Researcher: The target is a GntR family transcription regulator from Pseudomonadota: MHQKKPRSKYSIKRQSLPEALAESLRERILNGEFKGGEPLIQEAIAAEYECSRMPVREAFRQLEAAGLIVSKIHKGAVVTALPSEQIMELFELRAILECDILAYSLARMTDQHLDASEQILEELEGAYGDRDIAKVGALNWEFHRSLYVAAERVQTLALIQGINVQTDRYIRLQLLLTSAFEEAETEHRRILNLCKKRDPSVVEFMRDHITRAGHNLLDALRTRKGANAP

The starting design is a 79-residue minibinder: SEDDQELIFMRIALRLLRERAAAETGKEGLKKVEERLKVLRQYVRQYRDKVKDPTLKKLAQGQINQINDEIEEVKRKAQ

How does it sit?

Modeller: All the structures and outcomes here are computed predictions, with no experimental test behind them. Binder helix 1 lays hydrophobic side chains against target Leu30, Leu68, Leu82, Leu173 and Leu177, while its acidic residues pair with target Arg26, Arg169 and Arg172. Helix 2 covers the region around target Ile133 and Leu176, and helix 3 reaches target Leu30.

Researcher: With that as the baseline, what about mutating binder glutamate 6 to lysine and leucine 17 to glutamine?

Modeller: This candidate is expected to be a far weaker binder, and it cannot be placed reliably. Glu6 pairs with target Arg169 and Arg172, which probably repel lysine, while Leu17 offers target Leu177 a hydrophobic partner. Either mutation could be responsible.

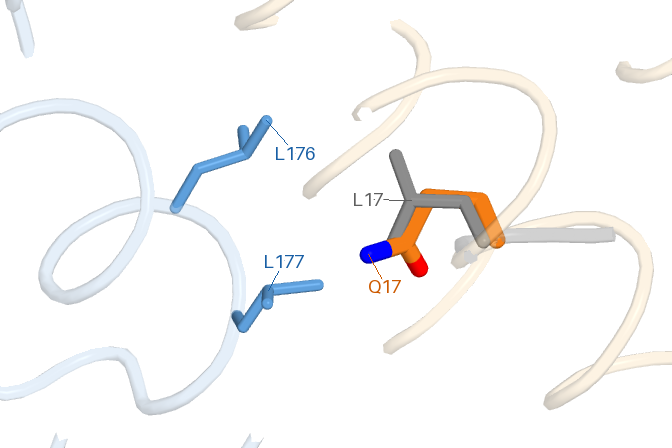
Leucine 17 to glutamine, overlaid on the baseline pose, with the old side chain gray, the new orange, and target Leu176 and Leu177 blue. Throughout, dashed lines are the polar contacts of just the one model drawn; the text follows the consensus of the predictions, so the two can differ.

Researcher: Arginine 11 to isoleucine, with isoleucine 12 to serine?

Modeller: The pair is predicted to be harmless, but the baseline stays. Position 11 trades a hydrogen bond to the target's Phe34 backbone for contact with Leu30, while the smaller Ser12 hardly reaches target Leu82. A gain and a loss may cancel.

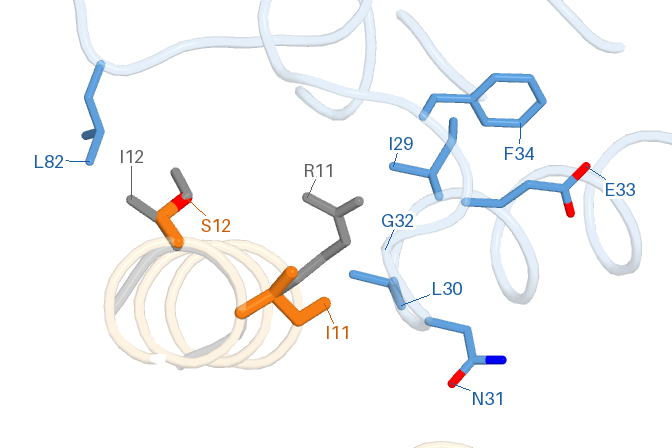
Arginine 11 to isoleucine and isoleucine 12 to serine, near target Leu30, Phe34 and Leu82.

Researcher: Arginine 15 to aspartate?

Modeller: That is expected to enhance affinity, and it becomes the baseline. Neither side chain holds a steady target contact. Elsewhere, binder Arg11 gains a hydrogen bond to the target's Asn31 backbone and Phe9 leaves target Arg172. Aspartate may suit the nearby target lysines, but that is an inference.

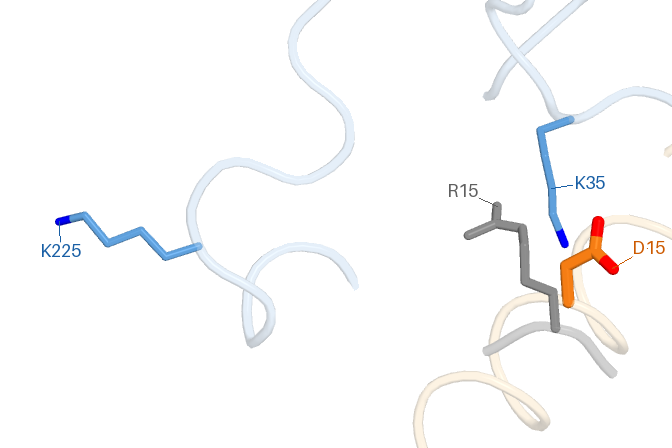
Arginine 15 to aspartate, with target Lys35 and Lys225.

Researcher: What does arginine 36 to leucine do?

Modeller: It is predicted to be harmful. From helix 2, Arg36 lies along target Leu176 to Thr178 and hydrogen-bonds to Ser179 and the Leu177 backbone. Leucine keeps only the Leu176 contact, and its inability to make those bonds is the likely cost.

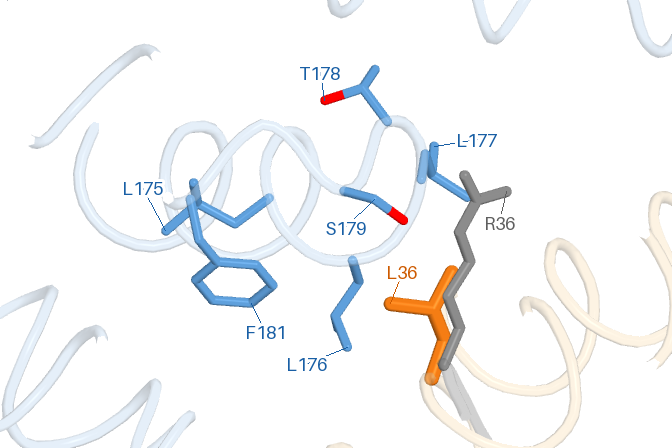
Arginine 36 to leucine, beside target Leu176, Leu177 and Ser179.

Researcher: Glutamate 19 to valine?

Modeller: Expect a much weaker binder. Both side chains only graze target Arg224, and binder Glu35 even gains a salt bridge to target Arg131, so the contacts do not explain it. Lost charge or valine's poor fit to helices might.

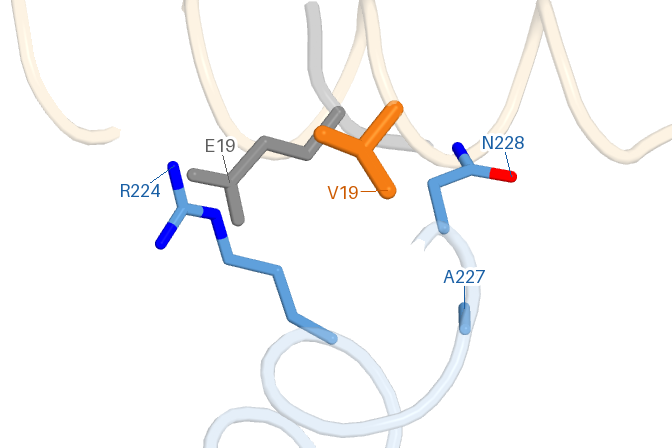
Glutamate 19 to valine, near target Arg224.

Researcher: And glutamate 19 to leucine?

Modeller: This is expected to reduce affinity sharply, and no dependable pose emerges. Leucine suits helices well, so losing the negative charge near target Arg224 is the more plausible explanation for both candidates.

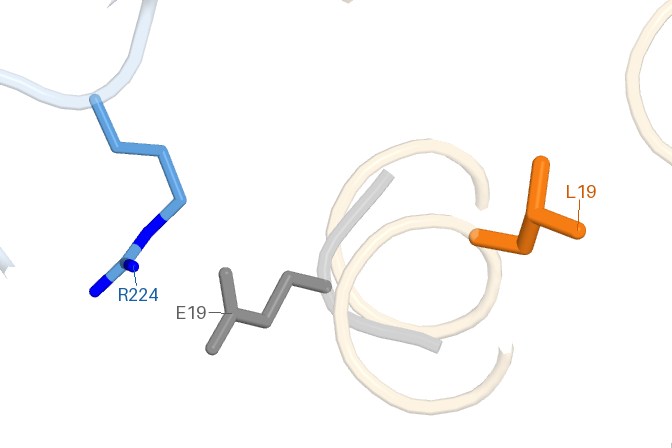
Leucine replacing glutamate 19, overlaid on the baseline pose by target Arg224.

Researcher: Arginine 11 to glutamine, together with arginine 20 to glutamine?

Modeller: This candidate is expected to be a stronger binder, and both mutations join the baseline. Gln11 stays against target Asn31 and Gly32, giving up the Leu30 contact and the Asn31 hydrogen bond. Gln20 keeps the bond to the target's Leu177 backbone but loses the one to Ala220. Binder Asp4 and Leu17 gain packing. Shedding positive charge near a basic surface may help, though neither mutation can take the credit alone.

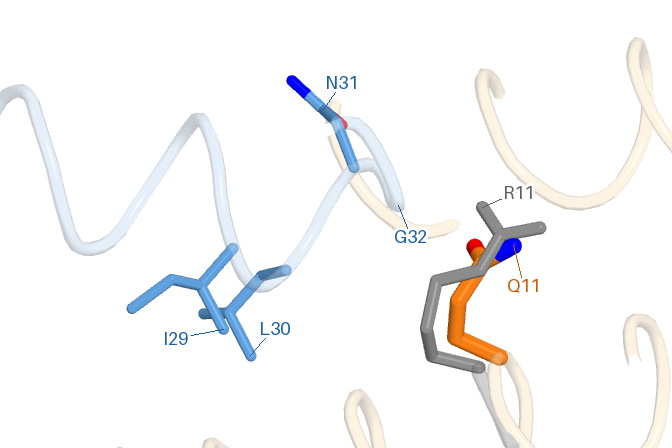
Arginine 11 to glutamine, beside target Asn31 and Gly32.

Researcher: Valine 39 to glutamine and leucine 56 to glutamate?

Modeller: Together they are predicted to be harmful. Position 39 leaves target Arg131 and Leu176 for Phe181. On helix 3, Glu56 forms a salt bridge with target Arg26, which leucine only brushes, but binder Glu19 loses its bridge to target Arg224 and binder Arg36 loses hydrogen bonds. Those losses may outweigh the gain.

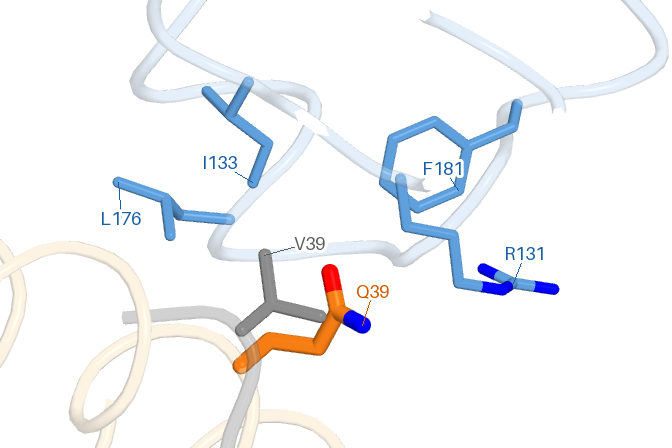
Valine 39 to glutamine, among target Arg131, Leu176 and Phe181.

Researcher: How about glutamate 6 to asparagine with leucine 17 to methionine?

Modeller: They are expected to reduce affinity. Neutral Asn6 hydrogen-bonds to target Arg169 in place of the salt bridges, and Met17 shifts from target Leu177 to Leu176. The lost charge is a plausible cause, though it is not isolated.

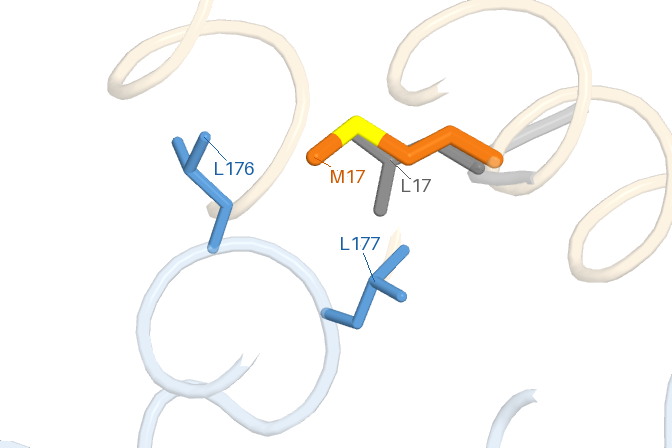
Leucine 17 to methionine, beside target Leu176 and Leu177.

Researcher: Leucine 17 to glutamine, paired with glutamine 42 to valine?

Modeller: The prediction is that this is very harmful. Gln17 exchanges hydrophobic contact with target Leu177 for a hydrogen bond to the Leu176 backbone, and Val42 loses a light touch on target Asp130 to Asp132. Binder Ile8, Gln11 and Leu16 also lose contacts, suggesting a less well seated helix 1.

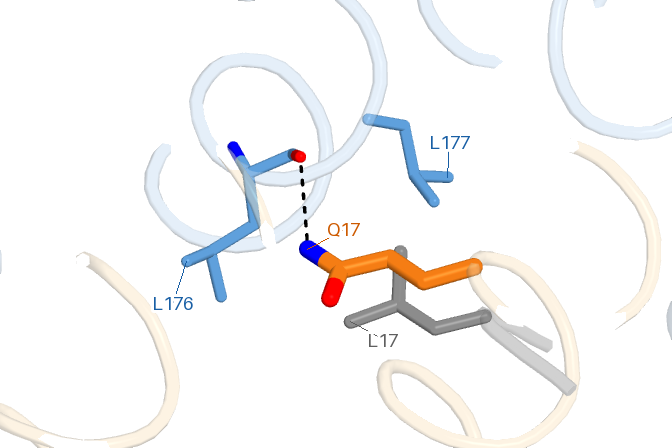
Leucine 17 to glutamine, next to target Leu176 and Leu177.

Researcher: Isoleucine 8 to glutamate, with glutamine 20 to arginine?

Modeller: A far weaker binder is expected. Ile8 rests against target Leu30 and Leu68, whereas Glu8 merely skims target Thr80. Arg20 regains its bond to the target's Ala220 backbone, but binder Glu2 and Glu19 lose salt bridges. Charge probably suits that leucine patch poorly, although Arg20 may contribute.

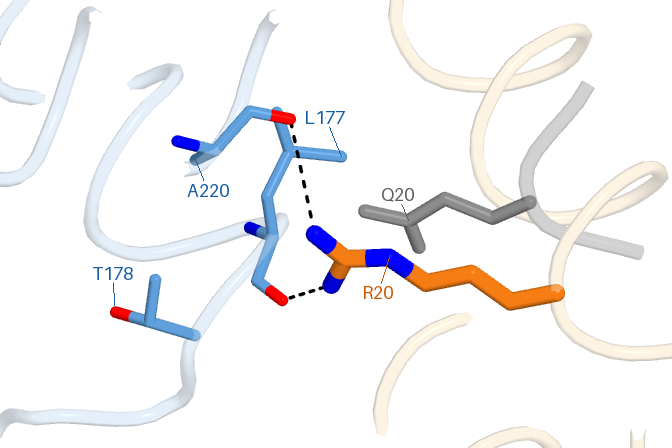
Glutamine 20 to arginine, with target Leu177 and Ala220.

Researcher: Glutamate 6 to aspartate?

Modeller: Predicted affinity is about unchanged, and the baseline keeps glutamate. The shorter acid still pairs with target Arg169 but no longer with Arg172, suggesting that charge matters more than reach.

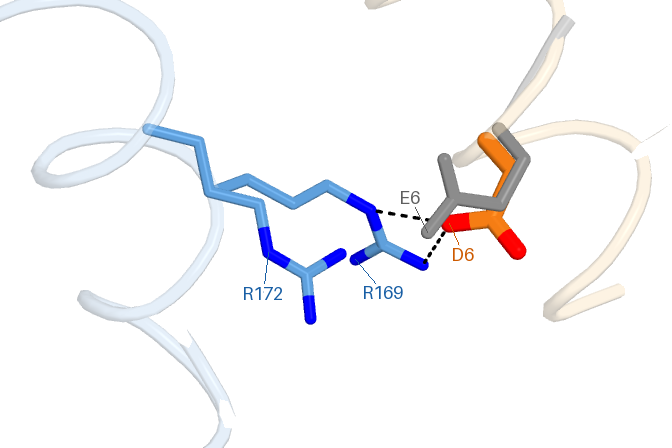
Glutamate 6 to aspartate, facing target Arg169 and Arg172.

Researcher: Glutamate 6 to phenylalanine, plus glutamine 20 to arginine?

Modeller: These are expected to reduce affinity greatly. Phe6 loses the salt bridges and finds no lasting partner. Arg20 keeps the backbone bond to target Leu177 and adds packing there. The missing acid is again a suspect, but the effects cannot be separated.

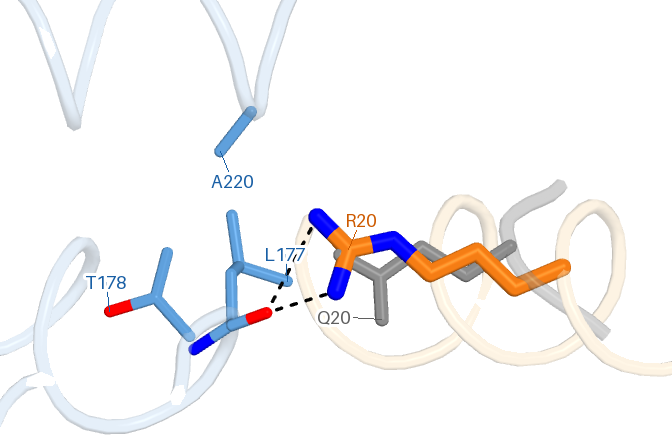
Glutamine 20 to arginine, near target Leu177 and Thr178.

Researcher: Glutamine 11 to leucine?

Modeller: It is predicted to be harmless, with no clear benefit, so Gln11 stays. Leucine adds target Leu30 to the Asn31 and Gly32 contacts, while binder Ile8 loses target Leu68. This position seems to accept polar or hydrophobic side chains.

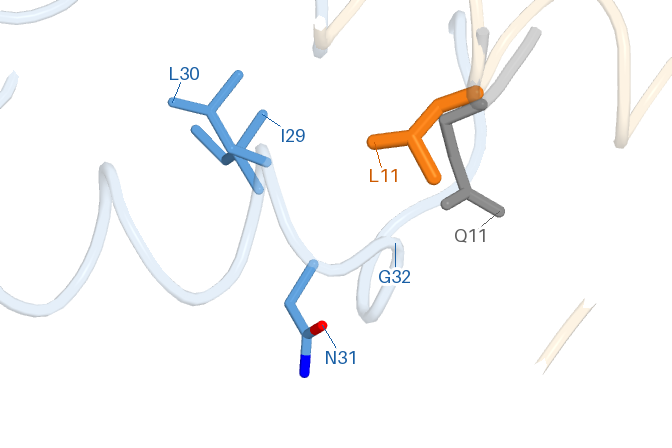
Glutamine 11 to leucine, beside target Leu30, Asn31 and Gly32.

Researcher: Alanine 13 to isoleucine?

Modeller: That candidate is expected to be a much weaker binder. Isoleucine presses against target Leu173 and Leu176, which alanine scarcely reaches, but binder Glu2, Ile8 and Gln11 lose contacts. The added bulk may lever helix 1 out of position.

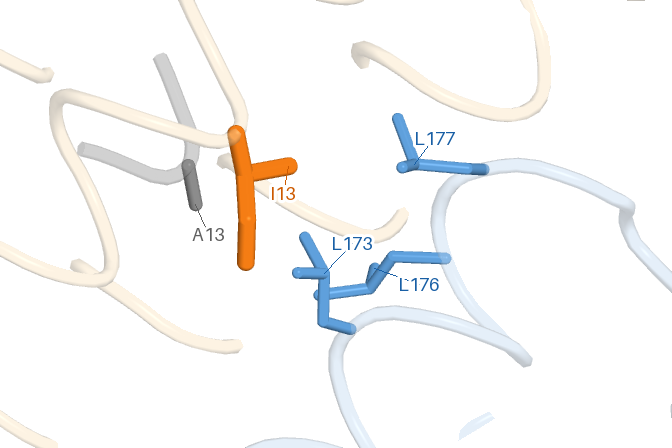
Alanine 13 to isoleucine, facing target Leu173 and Leu176.

Researcher: Leucine 17 to phenylalanine and leucine 59 to histidine?

Modeller: The combination is predicted to be very harmful. Phe17 spreads from target Leu177 onto Leu176, while neighbouring binder Leu16 loses target Leu173 and Leu221, possibly through crowding. His59 settles against target Glu27, replacing faint contacts with Glu27, Leu30 and Asn31. Either could be at fault.

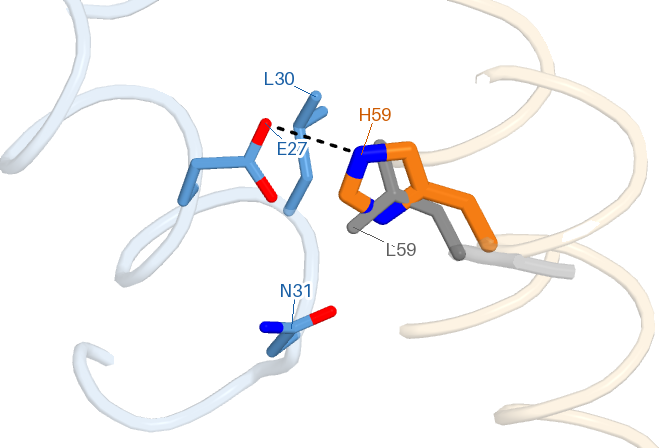
Leucine 59 to histidine, near target Glu27, Leu30 and Asn31.

Researcher: Leucine 16 to methionine, with arginine 36 to methionine?

Modeller: They are expected to reduce affinity. Met16 keeps target Leu177 and Leu221 but loses Leu173 and Arg224. Met36 touches target Leu176, Ser179 and Phe181 without arginine's hydrogen bonds. That echoes leucine at 36, though Met16 may share the cost.

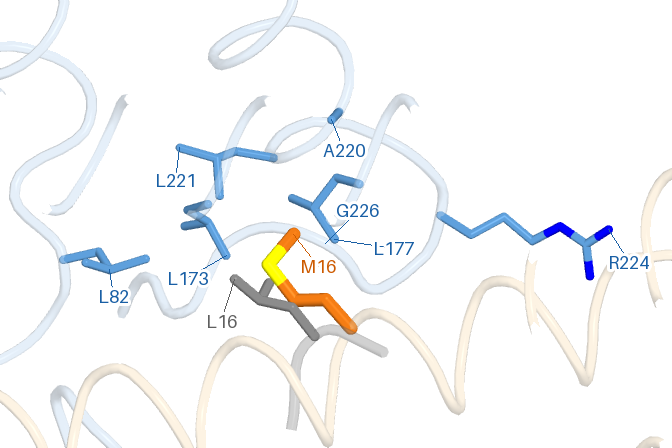
Leucine 16 to methionine, among target Leu173, Leu177, Leu221 and Arg224.

Researcher: Which candidate ranks highest overall?

Modeller: The one carrying arginine 11 to glutamine, arginine 15 to aspartate and arginine 20 to glutamine. It is expected to be a far stronger binder than the start, and its interface is modelled confidently: SEDDQELIFMQIALDLLREQAAAETGKEGLKKVEERLKVLRQYVRQYRDKVKDPTLKKLAQGQINQINDEIEEVKRKAQ

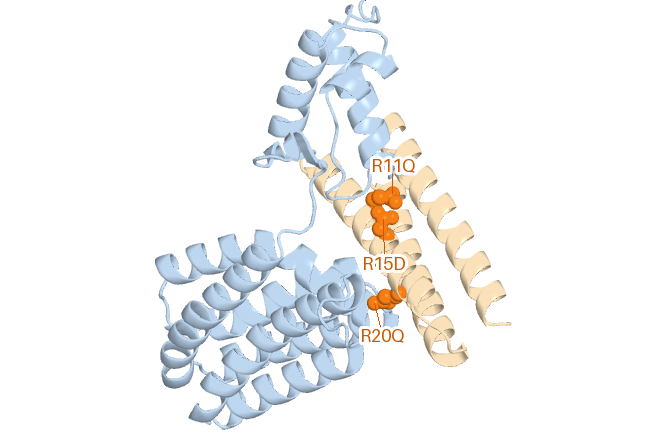
The final complex, with the target pale blue, the binder pale orange, and side chains that differ from the start as orange spheres.

Researcher: So what does this target want from a binder?

Modeller: The predictions favor a hydrophobic helix face flanked by acids. Binder Leu7, Ile8, Phe9, Ile12, Leu16 and Leu17 cover the target's leucines, while Glu2, Asp4, either acid at 6, and Glu19 meet its arginines. On helix 2, they favor Arg36 for hydrogen bonding to target Leu177 through Ser179, with binder Val39, Leu40 and Tyr43 packing alongside.

They also favor a small residue at binder position 13, aspartate at 15, and neutral side chains at 11 and 20 taken together. They argue against removing the acids at 6 and 19 or making 36 hydrophobic and, less certainly because the evidence comes from paired mutations, against charging position 8 or replacing Leu17.